Researcher: The target is carbamate kinase, with this sequence: MLEGVAAVIDKDYASSLLARALGADLLLISTAVECAYRNFGRPEQEPLRTITASEGDQLIREGHFAAGSMLPKIRASIEFVRANGGIAIITDPPNITRALRGETGTRIIPD
The starting antibody Fv, numbered sequentially along each chain, is: VH: EVQLQQSGAELVKPGASVKLSCTASGFLFRFAALHWVKQRPEQGLEWIGRIVLENRNTKYDPKFQGKATITADTSSNTAYLQLSSLTSEDTAVYYCARNPRFDYWGQGTTLTVSS VL: DIVLTQSQKFMSTSVGDRVSVTCKASQNVGTSLAWYQQKPGQSPKALIYSASRRQSGVPDRFTGSGSGTDFTLTISNVQSEDLAEYFCQQHYSAPYTFGGGTKLEIK

Folding the sequences together gives this model.
């Protein structure tokens, strides 16, 4: 169990702003997929386990994420990590507990 | 209440190594990043590096690569800064701070490298 | 490396005045800019993060503004306890860097 307001679980971009305002140490974004992927939708698609904020920016510039789905979530994670300095986790609802334990999902960490 | 308590002042000889500590309380240590910052009067504040505590991921300013090693012990909520091959240039106050926006700072540890 | 420049090294003011400390970044840091206060003999204390967000417990006479490359810390109704050095710091990307500081003196 997390103590105080240490974590925010969010399905959309708006709650990233709330996590930053509350000074949370952890942002978890729930989505339809277990993790984010590089080269999404291409034969060389690979899951992303851990990326830094700057690596995330580079992946965005290179077009790795779908604009209407994963891209906003990656952006929100980068903004949170840069503001608060904790970590952000992207996963799907069935895997939230495993992701909190570090067993799956995508982590965005500060540079 | 968030606190970062640093180890006491050190007086060491050139060429030696030293390990400084920073013990945290009042927040979820596992999900934070702890940073080390060097302060000298004429050189100001310099970021040394940081450790992301959840996975022990470290990153250093290139100027401190090979000089500094950052580690942590989550069972004791303690981060460490080890400095090797000490010279007079390493004489400074060293701070630990939480997260890249440094919302909380330790009280500082004065390191003196005697010639 | 992102260089932060605080062009004024010293500023002198009187109790009740309004002062502004400036910080210029060598490249765009968005709003990822923090301000710290360091009183003589003490560790730095966080005042502002994300350009304009006040740290809990900081009096509202401290305000931050700016984005991109130009940032300002404004102290209204200056108090005698505001005698300190003020630093900006970017928290956008590693290596994290600091401004050179501005020492505020109270006449």
């Amino acid at each position: 169990m997390l103590e105080g307001v240490a974590a925010v679980i969010d399905k959309d971009y708006a709650s990233s702003l709330l996590a930053r305002a509350l000074g949370a140490d952890l942002l978890l974004i729930s989505t339809a997929v277990e993790c984010a992927y590089r080269n999404f939708g291409r034969p060389e698609q690979e899951p992303l386990r851990t990326i830094t904020a700057s690596e995330g920016d580079q992946l965005i510039r290179e077009g790795h994420f779908a604009a209407g789905s994963m891209l906003p979530k990656i952006r929100a994670s980068i903004e949170f990590v840069r503001a608060n300095g904790g970590i952000a986790i992207i996963t799907d609802p069935p895997n939230i507990t495993r992701a909190l334990r570090g067993e799956t999902g995508t982590r965005i960490i500060p540079d | 209440e968030v606190q970062l308590q640093q180890s006491g002042a050190e007086l060491v000889k050139p060429g030696a190594s030293v390990k400084l500590s920073c013990t945290a309380s009042g927040f979820l240590f596992r999900f934070a990043a702890l940073h080390w910052v060097k302060q000298r009067p004429e050189q100001g504040l310099e970021w040394i590096g940081r450790i992301v505590l959840e996975n022990r991921n470290t990153k250093y300013d290139p100027k401190f690569q090979g000089k500094a090693t950052i580690t942590a012990d989550t069972s004791s909520n303690t981060a460490y800064l080890q400095l090797s091959s000490l010279t007079s240039e390493d004489t400074a106050v060293y701070y630990c701070a939480r997260n890249p926006r440094f919302d909380y700072w330790g009280q500082g540890t004065t390191l003196t490298v005697s010639s | 490396d992102i260089v932060l420049t605080q062009s004024q090294k010293f500023m002198s003011t009187s109790v009740g005045d309004r002062v502004s400390v400036t910080c210029k970044a060598s490249q765009n840091v968005g709003t990822s800019l923090a301000w710290y206060q360091q009183k003589p003999g003490q560790s730095p204390k966080a005042l502002i993060y994300s350009a304009s967000r006040r740290q809990s417990g900081v009096p509202d006479r401290f305000t931050g503004s700016g984005s991109g490359t130009d940032f300002t810390l404004t102290i209204s109704n200056v108090q005698s306890e505001d005698l300190a050095e003020y630093f900006c710091q970017q928290h956008y990307s590693a290596p994290y860097t600091f401004g050179g500081g501005t020492k505020l003196e109270i006449k």

Modeller: All structures and binding outcomes here are predicted, not measured.

Researcher: What happens with heavy-chain valine 52 to alanine and light-chain tyrosine 92 to phenylalanine?

Modeller: Val52 rests against the target's Ile109 and Pro110, and Tyr92 against its Arg82. Predicted affinity decreases sharply, with no reliable placement of the antibody. Losing nonpolar bulk or the hydroxyl could be responsible.

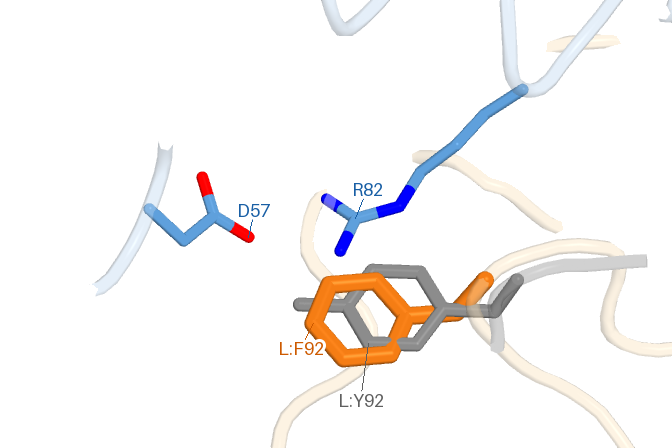
Light-chain tyrosine 92 to phenylalanine near target Asp57 and Arg82, with the old side chain gray, the new orange and target residues blue. Here and below, any dashes link polar atoms that lie close in one sampled model; the text counts only contacts that most of the models share.

Researcher: And heavy-chain leucine 28 to isoleucine with glutamate 54 to aspartate?

Modeller: Leu28 touches target Leu2 and Ala6; Glu54 meets target Ile87 and forms a salt bridge with Arg107. Predicted affinity increases, making this variant the parent. Ile28 only grazes Ala6, while the shorter Asp54 keeps both partners. The contacts don't explain the gain.

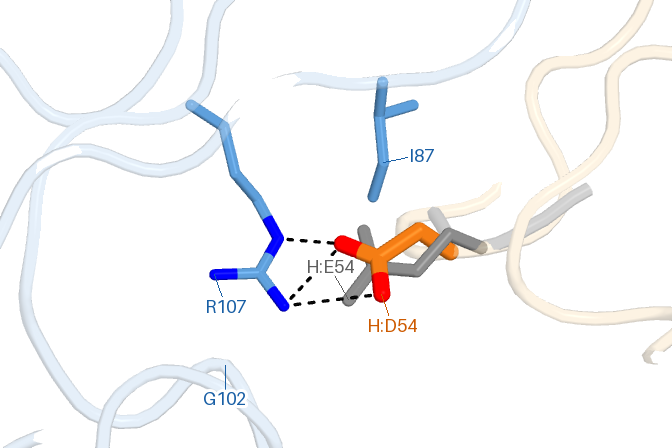
Heavy-chain glutamate 54 to aspartate, with target Ile87 and Arg107.

Researcher: What about heavy-chain arginine 101 to asparagine, in CDR-H3?

Modeller: Arg101 hydrogen-bonds to the backbone of target Ala83. The variant is predicted to bind better and becomes the parent. Asn101 bonds to Ala83 backbone to backbone and nestles against Ala83 and Asn84, so a compact, neutral residue seems to suit this helix end.

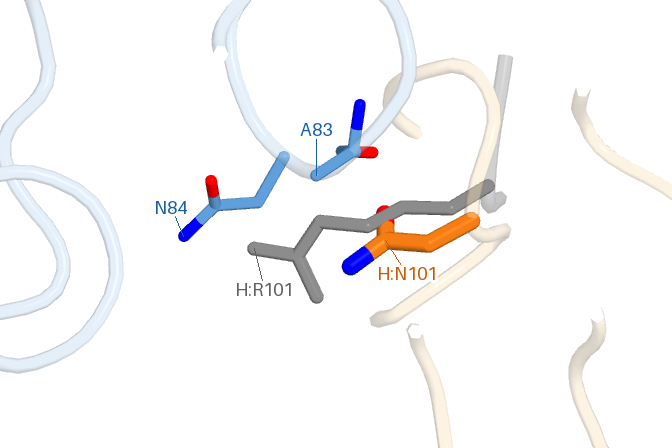
Heavy-chain arginine 101 to asparagine, with target Ala83 and Asn84.

Researcher: Suppose we take heavy-chain asparagine 99 to glutamine and asparagine 101 back to arginine.

Modeller: Both asparagines touch target Asn84, and Asn99 hydrogen-bonds to its backbone. Predicted affinity is lower. Gln99 bonds to target Asp25 instead, and heavy-chain Phe31 loses its backbone bond with target Ile87. Although Arg101 bonds to Ala83 and Asn84, the longer side chains may shift the fit.

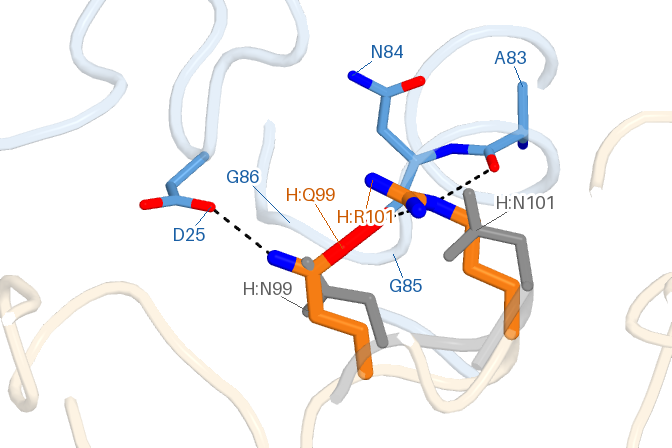
Heavy-chain asparagine 99 to glutamine and asparagine 101 to arginine, with target Asp25, Ala83 and Asn84.

Researcher: How about heavy-chain arginine 50 to tyrosine with light-chain arginine 53 to asparagine?

Modeller: Arg50 hydrogen-bonds to the backbone of target Pro110 and Asp111; Arg53 sits near a like charge, target Arg20. This pair is predicted to bind worse. Tyr50 keeps both bonds and Asn53 makes no steady contact. Losing positive charge beside the target's acidic C-terminus may outweigh any relief from repulsion.

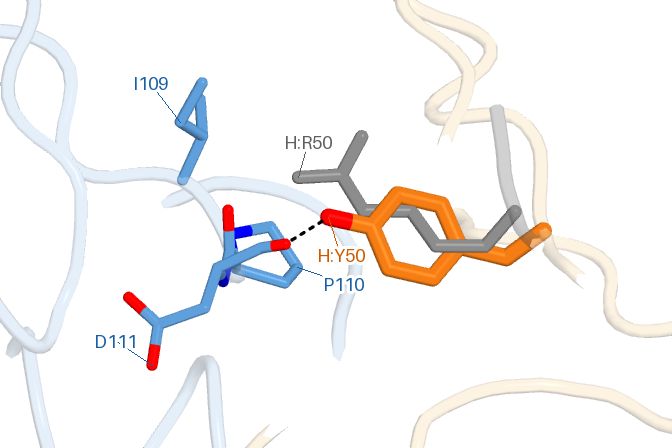
Heavy-chain arginine 50 to tyrosine, with target Pro110 and Asp111.

Researcher: And heavy-chain arginine 50 to valine with light-chain tyrosine 92 to aspartate?

Modeller: Arg50 holds the target's tail, while Tyr92 lies along target Arg82 and bonds to it through its own backbone. Predicted affinity is far lower, and no dependable complex emerges. Valine's side chain cannot hydrogen-bond and aspartate lacks the ring; either could matter.

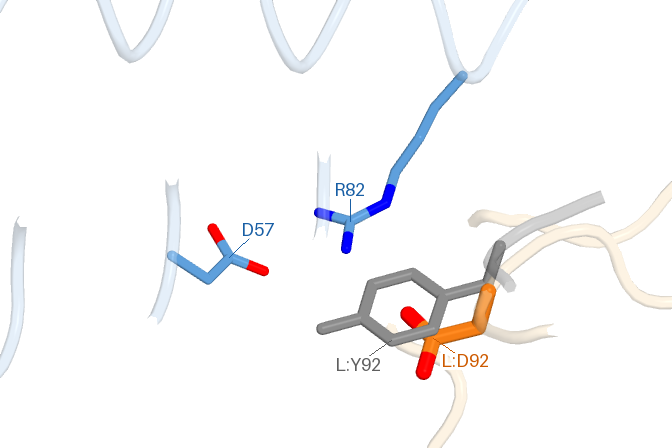
Light-chain tyrosine 92 to aspartate, laid onto the parent's pose, with target Asp57 and Arg82.

Researcher: What does light-chain serine 32 to glutamate do?

Modeller: Ser32, in CDR-L1, just brushes target Arg82. Predicted affinity is essentially unchanged, so the parent stays. Glu32 makes fuller contact with Arg82, but no salt bridge appears, which may be why the opposite charge adds nothing.

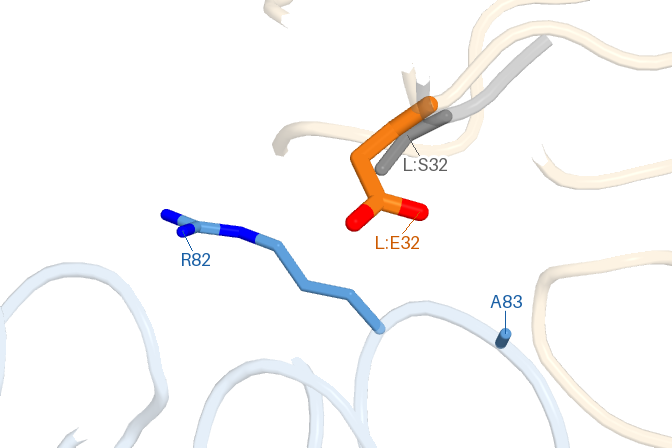
Light-chain serine 32 to glutamate, with target Arg82 and Ala83.

Researcher: And heavy-chain asparagine 99 to valine?

Modeller: Asn99 touches target Asn84 and bonds to its backbone. Predicted affinity decreases steeply. Val99 meets target Gly85 without that bond, and heavy-chain Phe31 again loses its bond with target Ile87. Since glutamine also misses Asn84, both the amide and its reach probably count.

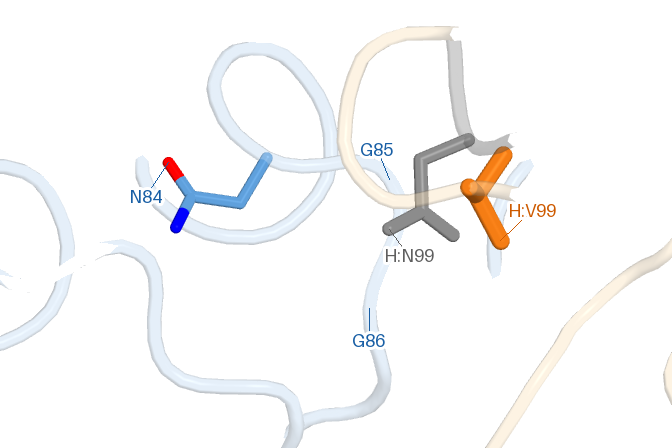
Heavy-chain asparagine 99 to valine, with target Asn84 and Gly85.

Researcher: What of heavy-chain arginine 50 to tryptophan with asparagine 101 to alanine?

Modeller: Arg50 bonds to target Pro110 and Asp111; Asn101 contacts target Ala83 and Asn84. The variant is predicted to bind worse. Trp50 touches Asp111 without either bond, and Ala101 keeps Ala83 but loses Asn84. Both losses plausibly contribute.

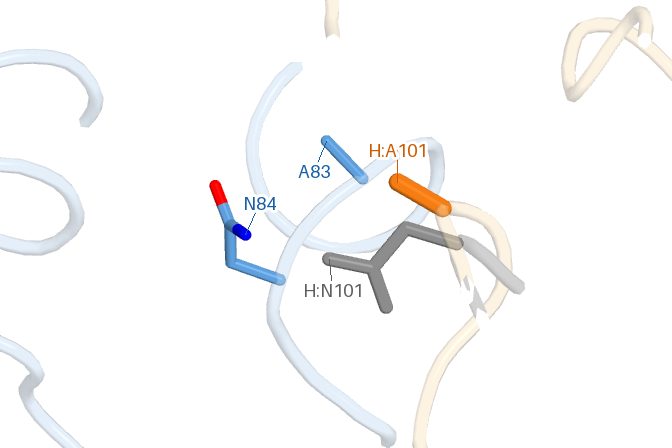
Heavy-chain asparagine 101 to alanine, with target Ala83 and Asn84.

Researcher: Take heavy-chain arginine 30 to methionine with light-chain serine 32 to aspartate.

Modeller: Arg30 bonds to the backbone of target Leu100, despite lying near target Arg107; Ser32 skims target Arg82. Predicted affinity is much lower. Met30 finds no lasting contact, while Asp32 leans on Arg82. Glutamate is tolerated at 32, so I suspect the lost Leu100 bond, though the replacements aren't separated.

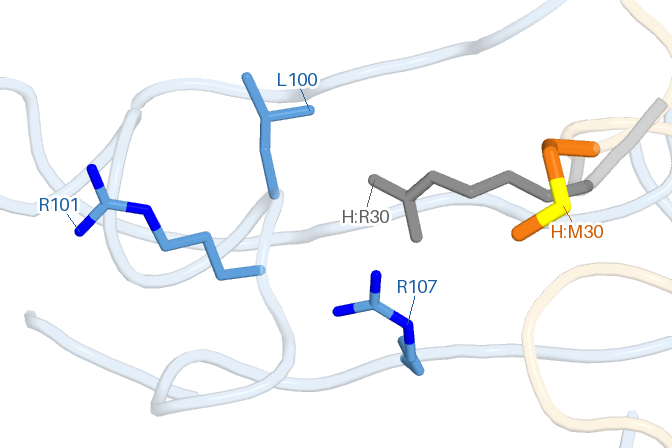
Heavy-chain arginine 30 to methionine, with target Leu100 and Arg107.

Researcher: And heavy-chain arginine 50 to aspartate with light-chain tyrosine 49 to serine?

Modeller: Arg50 grips the target's tail, and the framework residue Tyr49 lightly touches target Arg20 and Asn84. Predicted affinity decreases greatly, leaving no trustworthy binding geometry. Asp50 would probably repel target Asp111, though losing the tyrosine ring may also hurt.

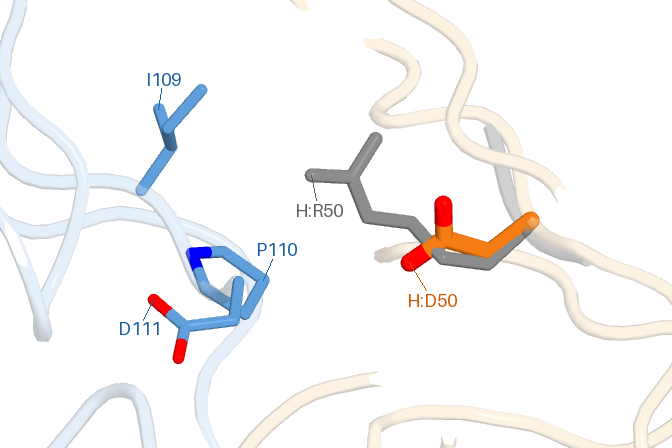
Heavy-chain arginine 50 to aspartate, laid onto the parent's pose, with target Pro110 and Asp111.

Researcher: What about heavy-chain proline 100 to threonine with light-chain serine 32 to tyrosine?

Modeller: Pro100 contacts target Arg82 and Pro110, and Ser32 hardly reaches Arg82. Predicted affinity is higher, and this becomes the parent. Thr100 hydrogen-bonds to the backbone of target Val81, Tyr32 covers Arg82 and Ala83, and light-chain Tyr49 settles against target Asn84. A new donor and a broad ring could both help at this helix end.

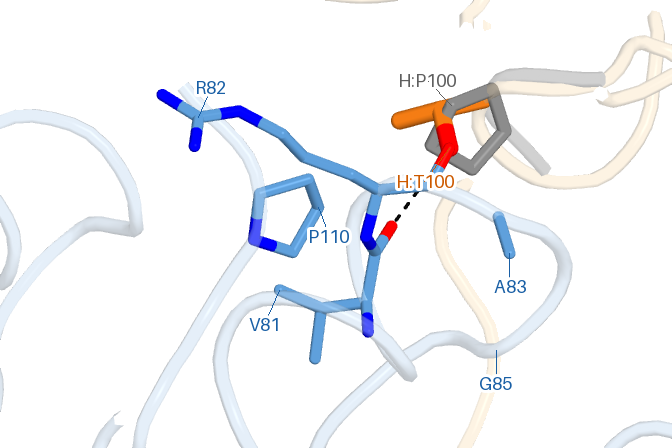
Heavy-chain proline 100 to threonine, with target Val81, Arg82 and Pro110.

Researcher: How do heavy-chain arginine 30 to lysine and aspartate 54 to threonine fare?

Modeller: Arg30 bonds to target Leu100, and Asp54 pairs with target Arg107. Together the replacements are predicted to bind worse. Lys30 only grazes Leu100, suggesting that charge alone can't replace arginine's reach and bonding geometry. Thr54 trades the salt bridge for a presumably weaker hydrogen bond.

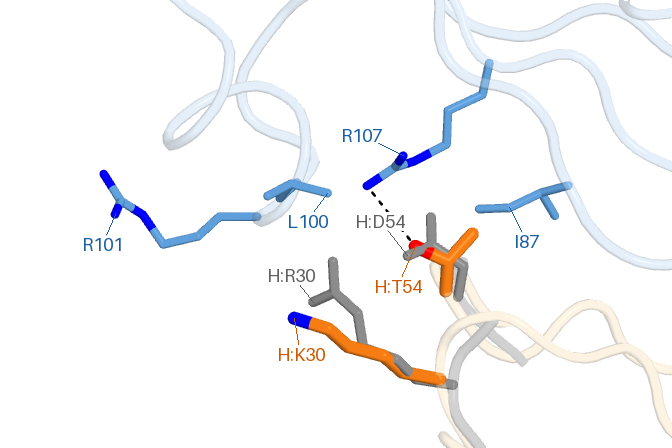
Heavy-chain aspartate 54 to threonine and arginine 30 to lysine, with target Leu100 and Arg107.

Researcher: And light-chain alanine 94 to tyrosine?

Modeller: Ala94, in CDR-L3, sits against target Asp111. Predicted affinity is far lower. Tyr94 gains a bond to Asp111's backbone, but heavy-chain Arg50 loses its bond to target Pro110, and heavy-chain Ile28 loses the contact it has in the parent with target Asp25. The bulk probably nudges the antibody out of position.

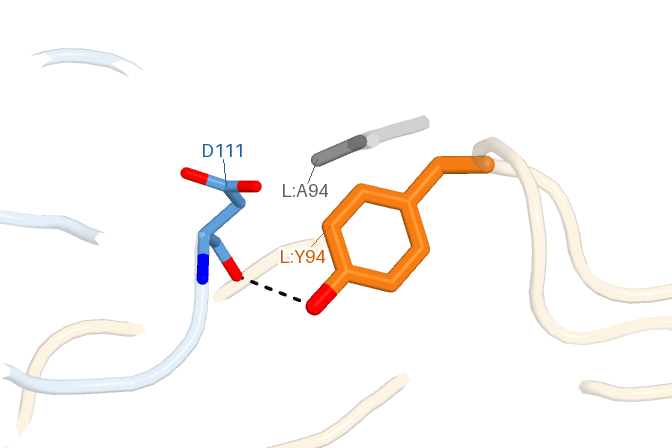
Light-chain alanine 94 to tyrosine, with target Asp111.

Researcher: What follows from heavy-chain arginine 50 to phenylalanine with aspartate 54 to tryptophan?

Modeller: These CDR-H2 residues hold the target's tail and its Arg107, respectively. Predicted affinity decreases. Trp54 spreads across target Ile87, Ile89 and Leu100 through Gly102, and still touches Arg107, but the salt bridge is gone, as are both Arg50 bonds. Extra surface apparently doesn't repay those polar losses.

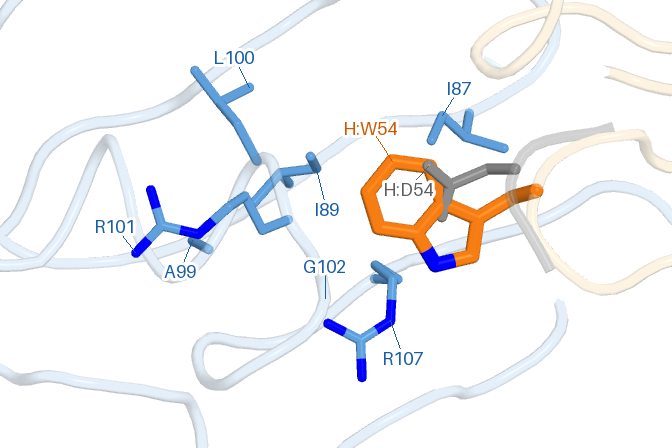
Heavy-chain aspartate 54 to tryptophan, with target Ile87, Ile89, Leu100 and Arg107.

Researcher: And heavy-chain valine 52 to leucine with light-chain alanine 94 to lysine?

Modeller: Val52 lies on target Ile109 and Pro110, and Ala94 on target Asp111. The variant is predicted to bind much worse. Both new residues keep those partners, yet heavy-chain Ile28 loses target Asp25 and heavy-chain Phe31 its bond with target Ile87. As with Tyr94, crowding around the tail may disturb distant contacts.

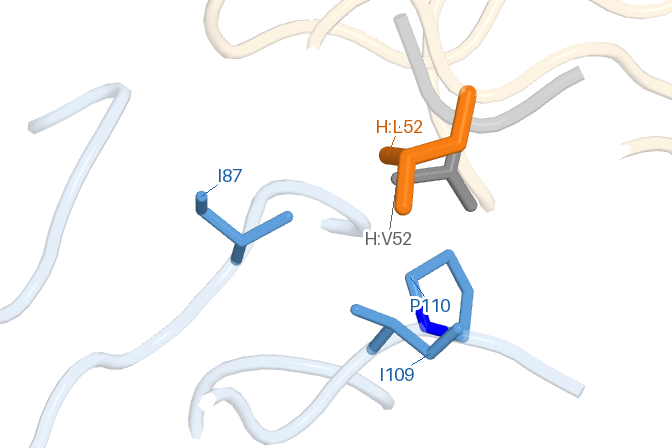
Heavy-chain valine 52 to leucine, with target Ile109 and Pro110.

Researcher: What about light-chain tyrosine 49 to histidine?

Modeller: Tyr49 now rests against target Ala83 and Asn84. Predicted affinity is about the same, and the parent stays. His49 touches both more lightly, and heavy-chain Thr100 loses its bond to target Val81, so neither interaction seems decisive by itself.

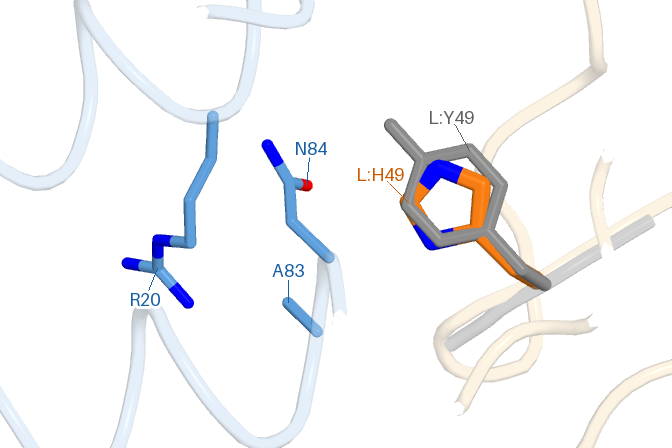
Light-chain tyrosine 49 to histidine, with target Ala83 and Asn84.

Researcher: Which design comes out best overall?

Modeller: It is the parent carrying heavy-chain Ile28, Asp54, Thr100 and Asn101 with light-chain Tyr32. Its modelled interface is confident, and its predicted affinity is far higher than the starting antibody's. The sequence is: VH: EVQLQQSGAELVKPGASVKLSCTASGFIFRFAALHWVKQRPEQGLEWIGRIVLDNRNTKYDPKFQGKATITADTSSNTAYLQLSSLTSEDTAVYYCARNTNFDYWGQGTTLTVSS VL: DIVLTQSQKFMSTSVGDRVSVTCKASQNVGTYLAWYQQKPGQSPKALIYSASRRQSGVPDRFTGSGSGTDFTLTISNVQSEDLAEYFCQQHYSAPYTFGGGTKLEIK

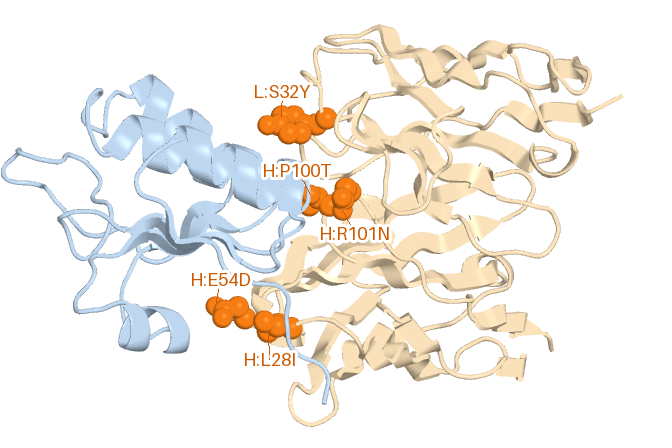
The final complex, with the target pale blue, the binder pale orange and side chains that differ from the start as orange spheres.

Researcher: So what does this target want from a binder?

Modeller: The predictions favor hydrogen bonds to its exposed backbone, from side chains of the right length. Along target Val81 to Gly85, they favor compact polar residues at heavy-chain 99 to 101, especially the two asparagines, with light-chain Tyr32 and Tyr92 against Arg82. At the target's tail, Ile109 to Asp111, they favor heavy-chain Arg50 and Val52 with a small light-chain residue 94. Heavy-chain Arg30 bonds to target Leu100, Asp54 pairs with target Arg107, and Phe31 lies against target Ile87.

The evidence for heavy-chain 30, 50, 52 and 54 and light-chain 32 and 92 rests largely on paired replacements, so their individual shares are uncertain. Still, the predictions argue against removing either arginine, giving up the acid at heavy-chain 54, losing the bond from heavy-chain Asn99 or adding bulk at light-chain 94, even when the replacement makes new contacts.